Engineer: A tyrosine sits beside a phenylalanine on a helical face of our target, the acetolactate synthase small subunit from Methanosphaera sp. The binder is a nanobody, and both chains are numbered sequentially.

The target sequence is: KLIEVIKVREMKPEQTIRRQLALLKIHAPTEQDKSEIIQYTNIFRGHVIDVTPKTITIEITGNPDKINALMDLLRPYGIKETAKTGITALTRGQKTL

The starting nanobody is: QVQLQESGGGLVQPGGSLRLSCAASGLTSSYHAMGWFRQAPGKEREFVAMIMRFVDHTDYADSVKGRFTISRDNGKNTVYLQMDSLKPEDTAVYYCAAAKGPPRLRFLASTVDSWGQGTQVTVSS

In silico complex, binder last:
Amino acid sequence: KLIEVIKVREMKPEQTIRRQLALLKIHAPTEQDKSEIIQYTNIFRGHVIDVTPKTITIEITGNPDKINALMDLLRPYGIKETAKTGITALTRGQKTL
Amino acid sequence: QVQLQESGGGLVQPGGSLRLSCAASGLTSSYHAMGWFRQAPGKEREFVAMIMRFVDHTDYADSVKGRFTISRDNGKNTVYLQMDSLKPEDTAVYYCAAAKGPPRLRFLASTVDSWGQGTQVTVSS
């Protein structure tokens, strides 16, 4: 049985809700590095998931611009690993596809 | 090339209000913060307020907390400073500022990457 396709439209970013989840493992060999990374994580409303002597792993959700901004700010520490979901999108407000 | 254009300055009586705007052009995604500094004659340029472009985070100088509100449009290329309960000591040239990333989340004049030309705000009876 075929799934009915009702509508398909190109969505402009400003007309959509876009969400993505990322896990970032960041080089953090000193307590100062850890403190700074935790401060950025809190500002971006992310969560610390794991801490080792030399790394911090954080979870961040939001639109891709927010996630990319945090990655850009954390890049000087060294981002060891990243894992991202695909982007999930819906139109804003009562409007439907 | 990044260009910042301020508007909204002027003369106002003590207790009055003004709203400053800063329109940015050429602002790349590497710029993470925008904000306002001010400089009174004979004084150093001082921090007033900052807002991050891609996350809802603001910061203010203690001298303006509760009176000034920084905001941005949805495009993240225009910032506003709503100034209420203005005092004579708020008299200054107000500069829009943009930075790629403030070290340790402080928005210092030395870390600003682009400045506007400034707009005069005068508060006098």

Analyst: Every structure and every shift in binding here is computed, and no measurement confirms them. Each mutant is compared with the baseline, the best design so far.

Engineer: Does binding get worse or better with P102M and R104G?

Analyst: Better, most likely, so both enter the baseline. In CDR3, P102 only grazes the target's Y40, whereas M102 makes a backbone hydrogen bond to it. G104 gives up the arginine's salt bridge to the target's E36. Losing proline's rigid ring and adding a flexible glycine may let the loop settle against the tyrosine, though neither replacement can be credited alone.

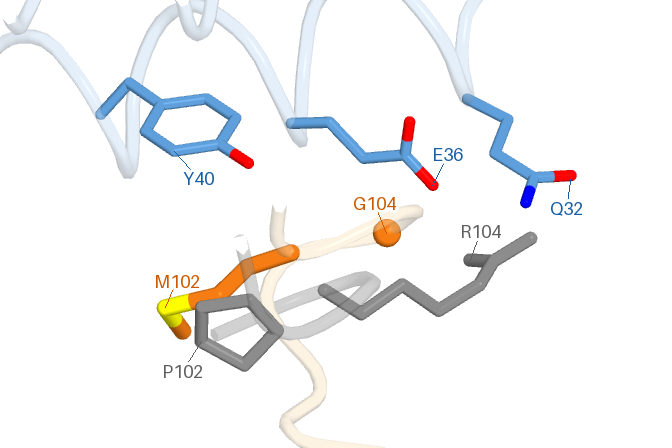
R104G and P102M near target Q32, E36 and Y40, with old side chains gray, new ones orange and target residues blue. Throughout, dashed lines are the polar contacts of just the one model drawn; some don't hold up in repeat predictions, and the text doesn't count them.

Engineer: Is the mutant with A33I and T111M worse at binding than the baseline?

Analyst: No, it's predicted to be better, and both are carried forward. In CDR1, I33 brushes the target's L73, where alanine has no steady contact. CDR3 position 111 makes none before or after. The binder's M52 also gains the target's I43, so a snugger hydrophobic fit is plausible.

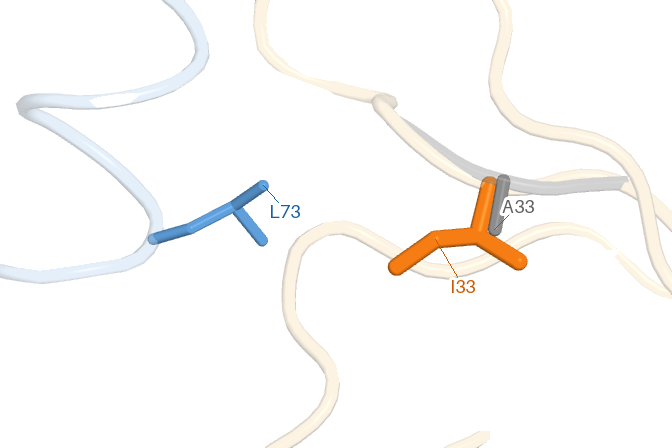
A33I beside target L73.

Engineer: If we make I33V and V55D, do we lose affinity?

Analyst: Yes, predicted affinity falls sharply, and no reliable bound structure emerges. Valine shortens the side chain that reaches the target's L73, while aspartate puts a charge where CDR2's V55 rests on the target's I43 and F44. Either could cost hydrophobic contact. The baseline stays.

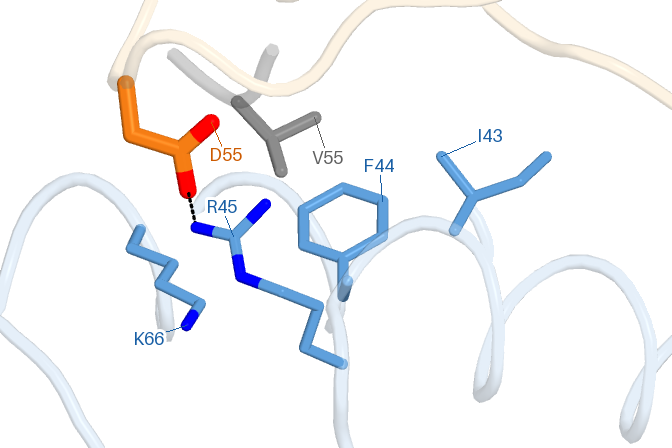
V55D with target I43, F44, R45 and K66.

Engineer: Quick sanity check on F54Y with G104D: gain, loss, or wash?

Analyst: A large predicted loss, and the placement is too uncertain to read new contacts. In the baseline, CDR2's F54 lies against the target's D65 and A69, and G104 skims its E36 and Y77. The added hydroxyl may not fit, or the aspartate may repel E36.

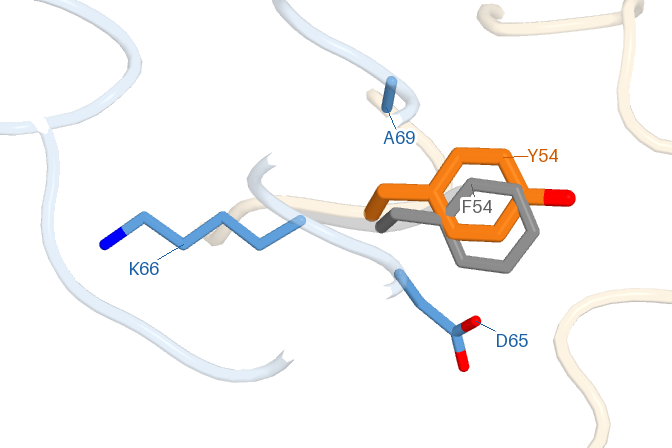
F54Y with target D65, K66 and A69.

Engineer: Is V55P with K100S something I'd regret ordering, binding-wise?

Analyst: Probably; modelled binding gets much worse. P55 still covers the target's I43 and F44, and S100 in CDR3 grazes its L73 as the lysine does. The binder's M52 loses I43, but that hardly explains so large a drop. Proline might strain CDR2.

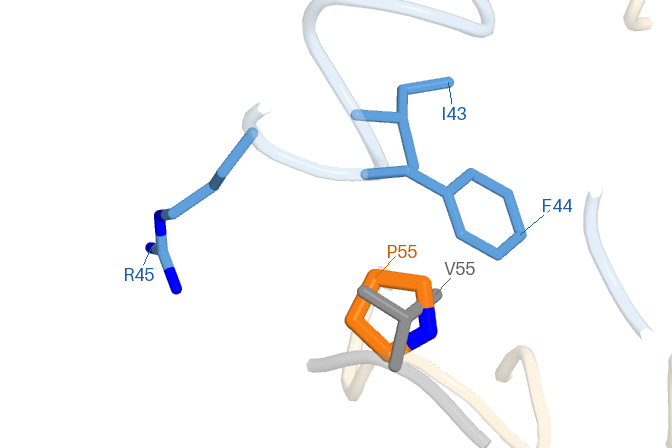
V55P with target I43, F44 and R45.

Engineer: If the baseline acquires P103L and G104R, which direction would binding move?

Analyst: Probably nowhere; the prediction is about flat, so we keep the baseline. R104 forms salt bridges with the target's D33 and E36 and leans on its Y77, while L103 loses proline's light touch on the target's Y40. That tyrosine's backbone hydrogen bond partner switches from the binder's M102 to L105. The binder's H32 and V55 lose the target's L73 and I43, respectively, so gains and losses may cancel.

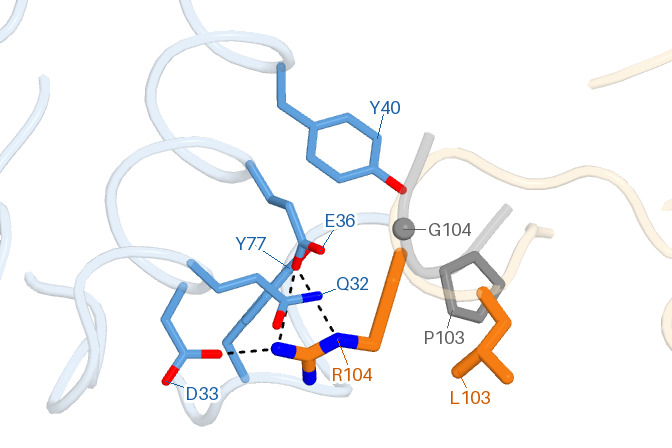
G104R and P103L with target Q32, D33, E36, Y40 and Y77.

Engineer: Does binding get worse or better with H57R and G101Y?

Analyst: Far worse, most likely, with no dependable docking arrangement. In the baseline, CDR2's H57 sits on the target's I43, and CDR3's G101 just reaches its L73. Both replacements are larger, and a tyrosine in place of glycine could crowd the interface, but that is inference.

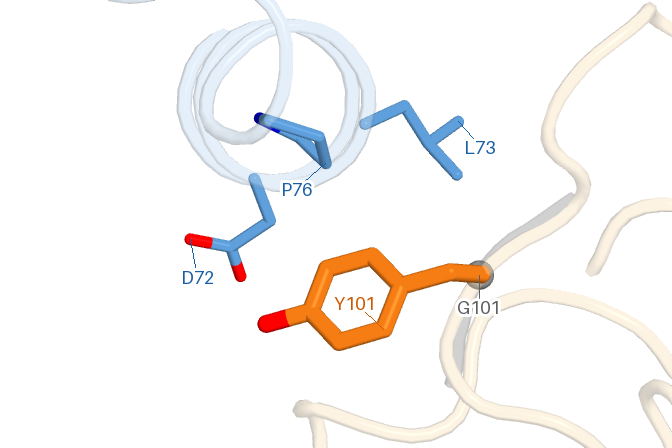
G101Y with target D72, L73 and P76.

Engineer: Is the mutant with D56Y and K100L worse at binding than the baseline?

Analyst: Yes, much worse in the prediction, which finds no convincing complex. CDR2's D56 has only a faint contact with the target's R45, as does the binder's K100 with the target's L73. Such light contacts don't explain the result; the two charged residues may help shape their loops.

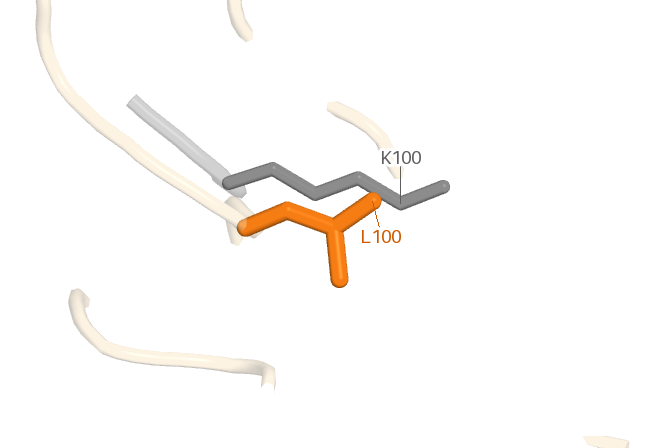
K100L, with no target residue close enough to be drawn.

Engineer: If we make F54I and P103K, do we lose affinity?

Analyst: No, we're predicted to gain it, and this becomes the baseline. I54 keeps phenylalanine's contacts with the target's D65 and A69 and adds F44 and K66, suggesting that a compact, branched side chain nestles better there. K103 has no steady contact, yet the binder's M52 and M102 now press on the target's Y40, and G104 takes over the backbone hydrogen bond from M102. Removing the proline may assist that rearrangement. The binder's V55 does lose the target's I43.

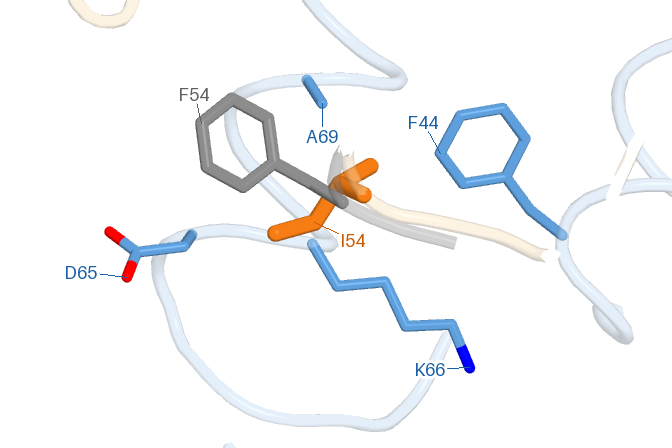
F54I with target F44, D65, K66 and A69.

Engineer: Quick sanity check on I54L with L105E: gain, loss, or wash?

Analyst: A heavy predicted loss. L54 keeps only the target's D65, dropping F44, K66 and A69. CDR3's L105 lies across the target's Q39 and Y40, but E105 scarcely reaches Q39, and G104 loses its hydrogen bond. Both hydrophobic anchors appear weakened, one by shape and the other by charge.

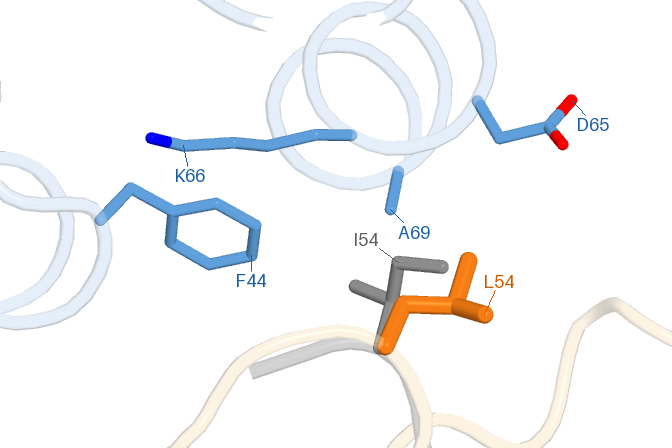
I54L with target F44, D65, K66 and A69.

Engineer: Is H32W with M52I something I'd regret ordering, binding-wise?

Analyst: Probably; computed binding gets worse. In CDR1, W32 preserves histidine's hydrogen bond to the target's D72 and its contact with A69, trading L73 for N68. In CDR2, M52 spans the target's Y40, I43, F44 and L73, whereas I52 reaches only L73. Methionine's long, flexible chain seems better suited to bridging that patch.

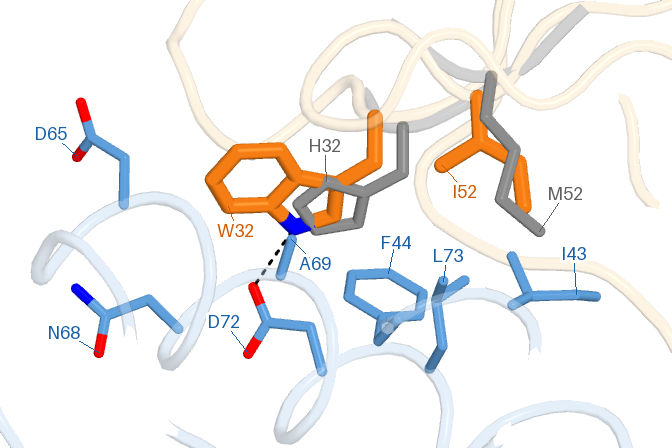
H32W and M52I with target I43, F44, D65, N68, A69, D72 and L73.

Engineer: If the baseline acquires V55E and H57N, which direction would binding move?

Analyst: Downward, most likely. E55 keeps valine's contact with the target's F44 and adds I43, and N57 stays on I43 like the histidine. However, the binder's I54 loses the target's F44 and D65. A charge on this hydrophobic surface may be costly and may unsettle its neighbour.

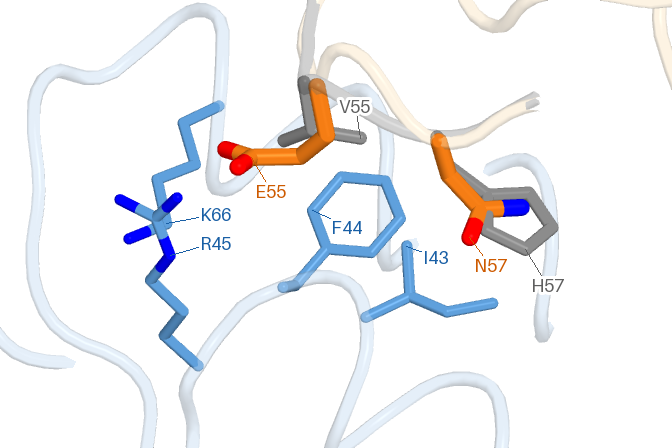
V55E and H57N with target I43, F44, R45 and K66.

Engineer: Does binding get worse or better with H57Q and G104D?

Analyst: Much worse, most likely. Q57 retains the contact with the target's I43. D104 lacks glycine's backbone hydrogen bond to the target's Y40 and sits against its E36, placing two negative charges together. The binder's M52 also loses Y40. Repulsion would fit both mutants containing G104D, though neither isolates it.

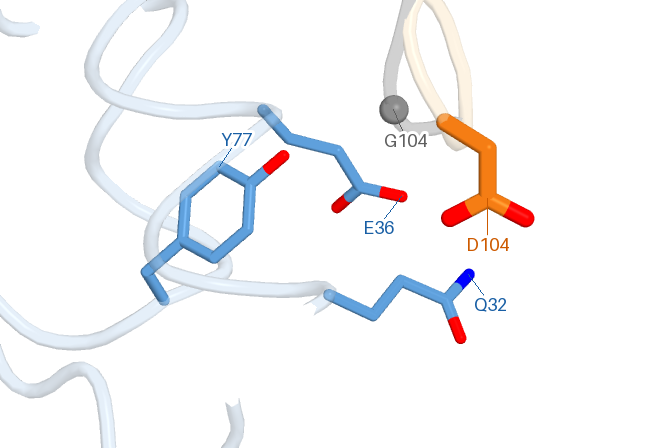
G104D with target Q32, E36 and Y77.

Engineer: Is the mutant with G104S and L105I worse at binding than the baseline?

Analyst: Yes, it's predicted to be worse. I105 keeps leucine's contacts with the target's Q39 and Y40. S104 merely skims the target's E36 and Y77, without the hydrogen bond to Y40, and the binder's M52 loses Y40 too. Even a small side chain may disturb this arrangement of the loop.

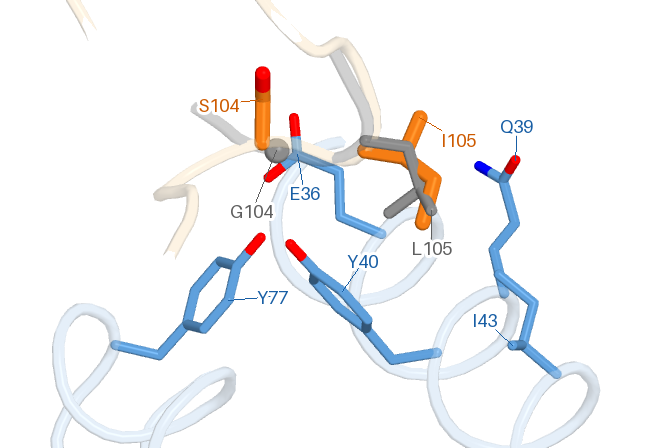
L105I and G104S with target E36, Q39, Y40, I43 and Y77.

Engineer: If we make I54V and L105F, do we lose affinity?

Analyst: Yes, modelled affinity falls. F105 adds the target's I43 to leucine's contacts, but the binder's M52 loses both I43 and the target's Y40, perhaps crowded out by the ring. V54, a carbon short of isoleucine, only brushes the target's F44, D65, K66 and A69.

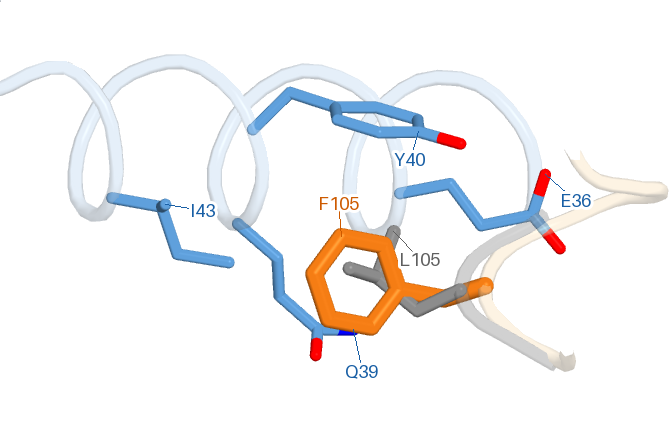
L105F with target E36, Q39, Y40 and I43.

Engineer: Quick sanity check on S30Q with G104V: gain, loss, or wash?

Analyst: A steep predicted loss. In CDR1, Q30 loses serine's faint contact with the target's D72. V104 just touches the target's E36, and the backbone hydrogen bond to its Y40 reverts to the binder's M102. The binder's M52 slips off the target's Y40 and I43. Branched valine may resist the backbone shape that glycine allows.

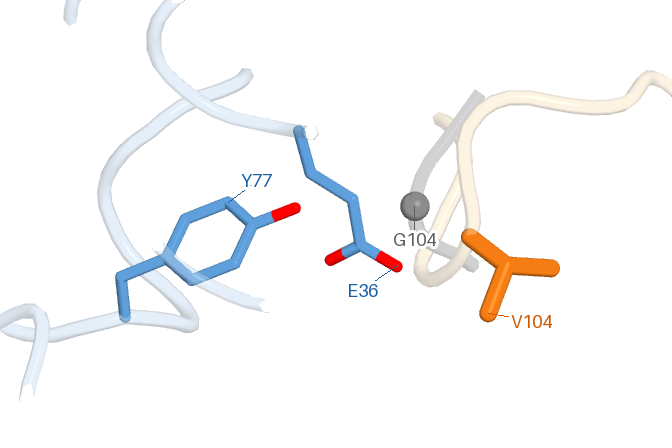
G104V with target E36 and Y77.

Engineer: Which design comes out best, and what does this target want?

Analyst: The baseline carrying A33I, F54I, P102M, P103K, R104G and T111M. It is predicted to bind far better than the start, with a confidently modelled interface.

Its sequence is: QVQLQESGGGLVQPGGSLRLSCAASGLTSSYHIMGWFRQAPGKEREFVAMIMRIVDHTDYADSVKGRFTISRDNGKNTVYLQMDSLKPEDTAVYYCAAAKGMKGLRFLASMVDSWGQGTQVTVSS

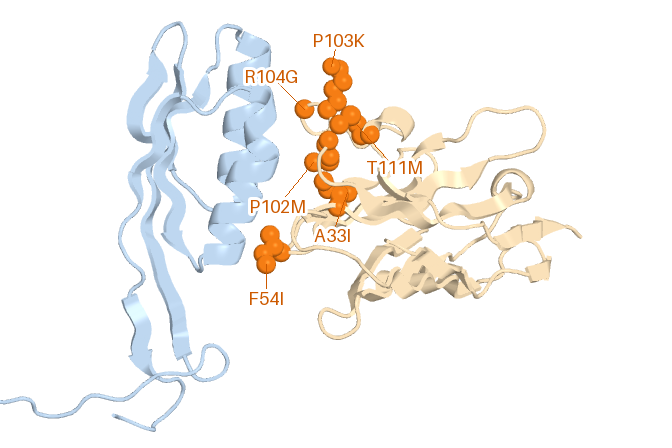
The final complex, with the target pale blue, the binder pale orange and side chains that differ from the start as orange spheres.

Analyst: The predictions favor close hydrophobic contact across the target's Y40, I43, F44, A69 and L73. On the binder, that means a long, flexible M52 spanning the patch, a branched I54 against the target's F44, D65, K66 and A69, and V55 and H57 covering its F44 and I43. At the edge, the binder's H32 supplies a hydrogen bond to the target's D72. Around the target's Y40, they favor the binder's M102 and L105 for packing and G104 for a backbone hydrogen bond. Arginine at 104 is tolerated in an earlier baseline, but its salt bridges bring no net gain there.

Replacements come in pairs, so individual blame remains an inference. With that caveat, the predictions argue against acidic residues at binder positions 55, 104 and 105, against shortening M52 or swapping I54 for leucine or valine, and against serine or valine at 104. They also disfavor proline at 55, a bulky ring at 101, and replacing D56 or K100 just because they make little contact.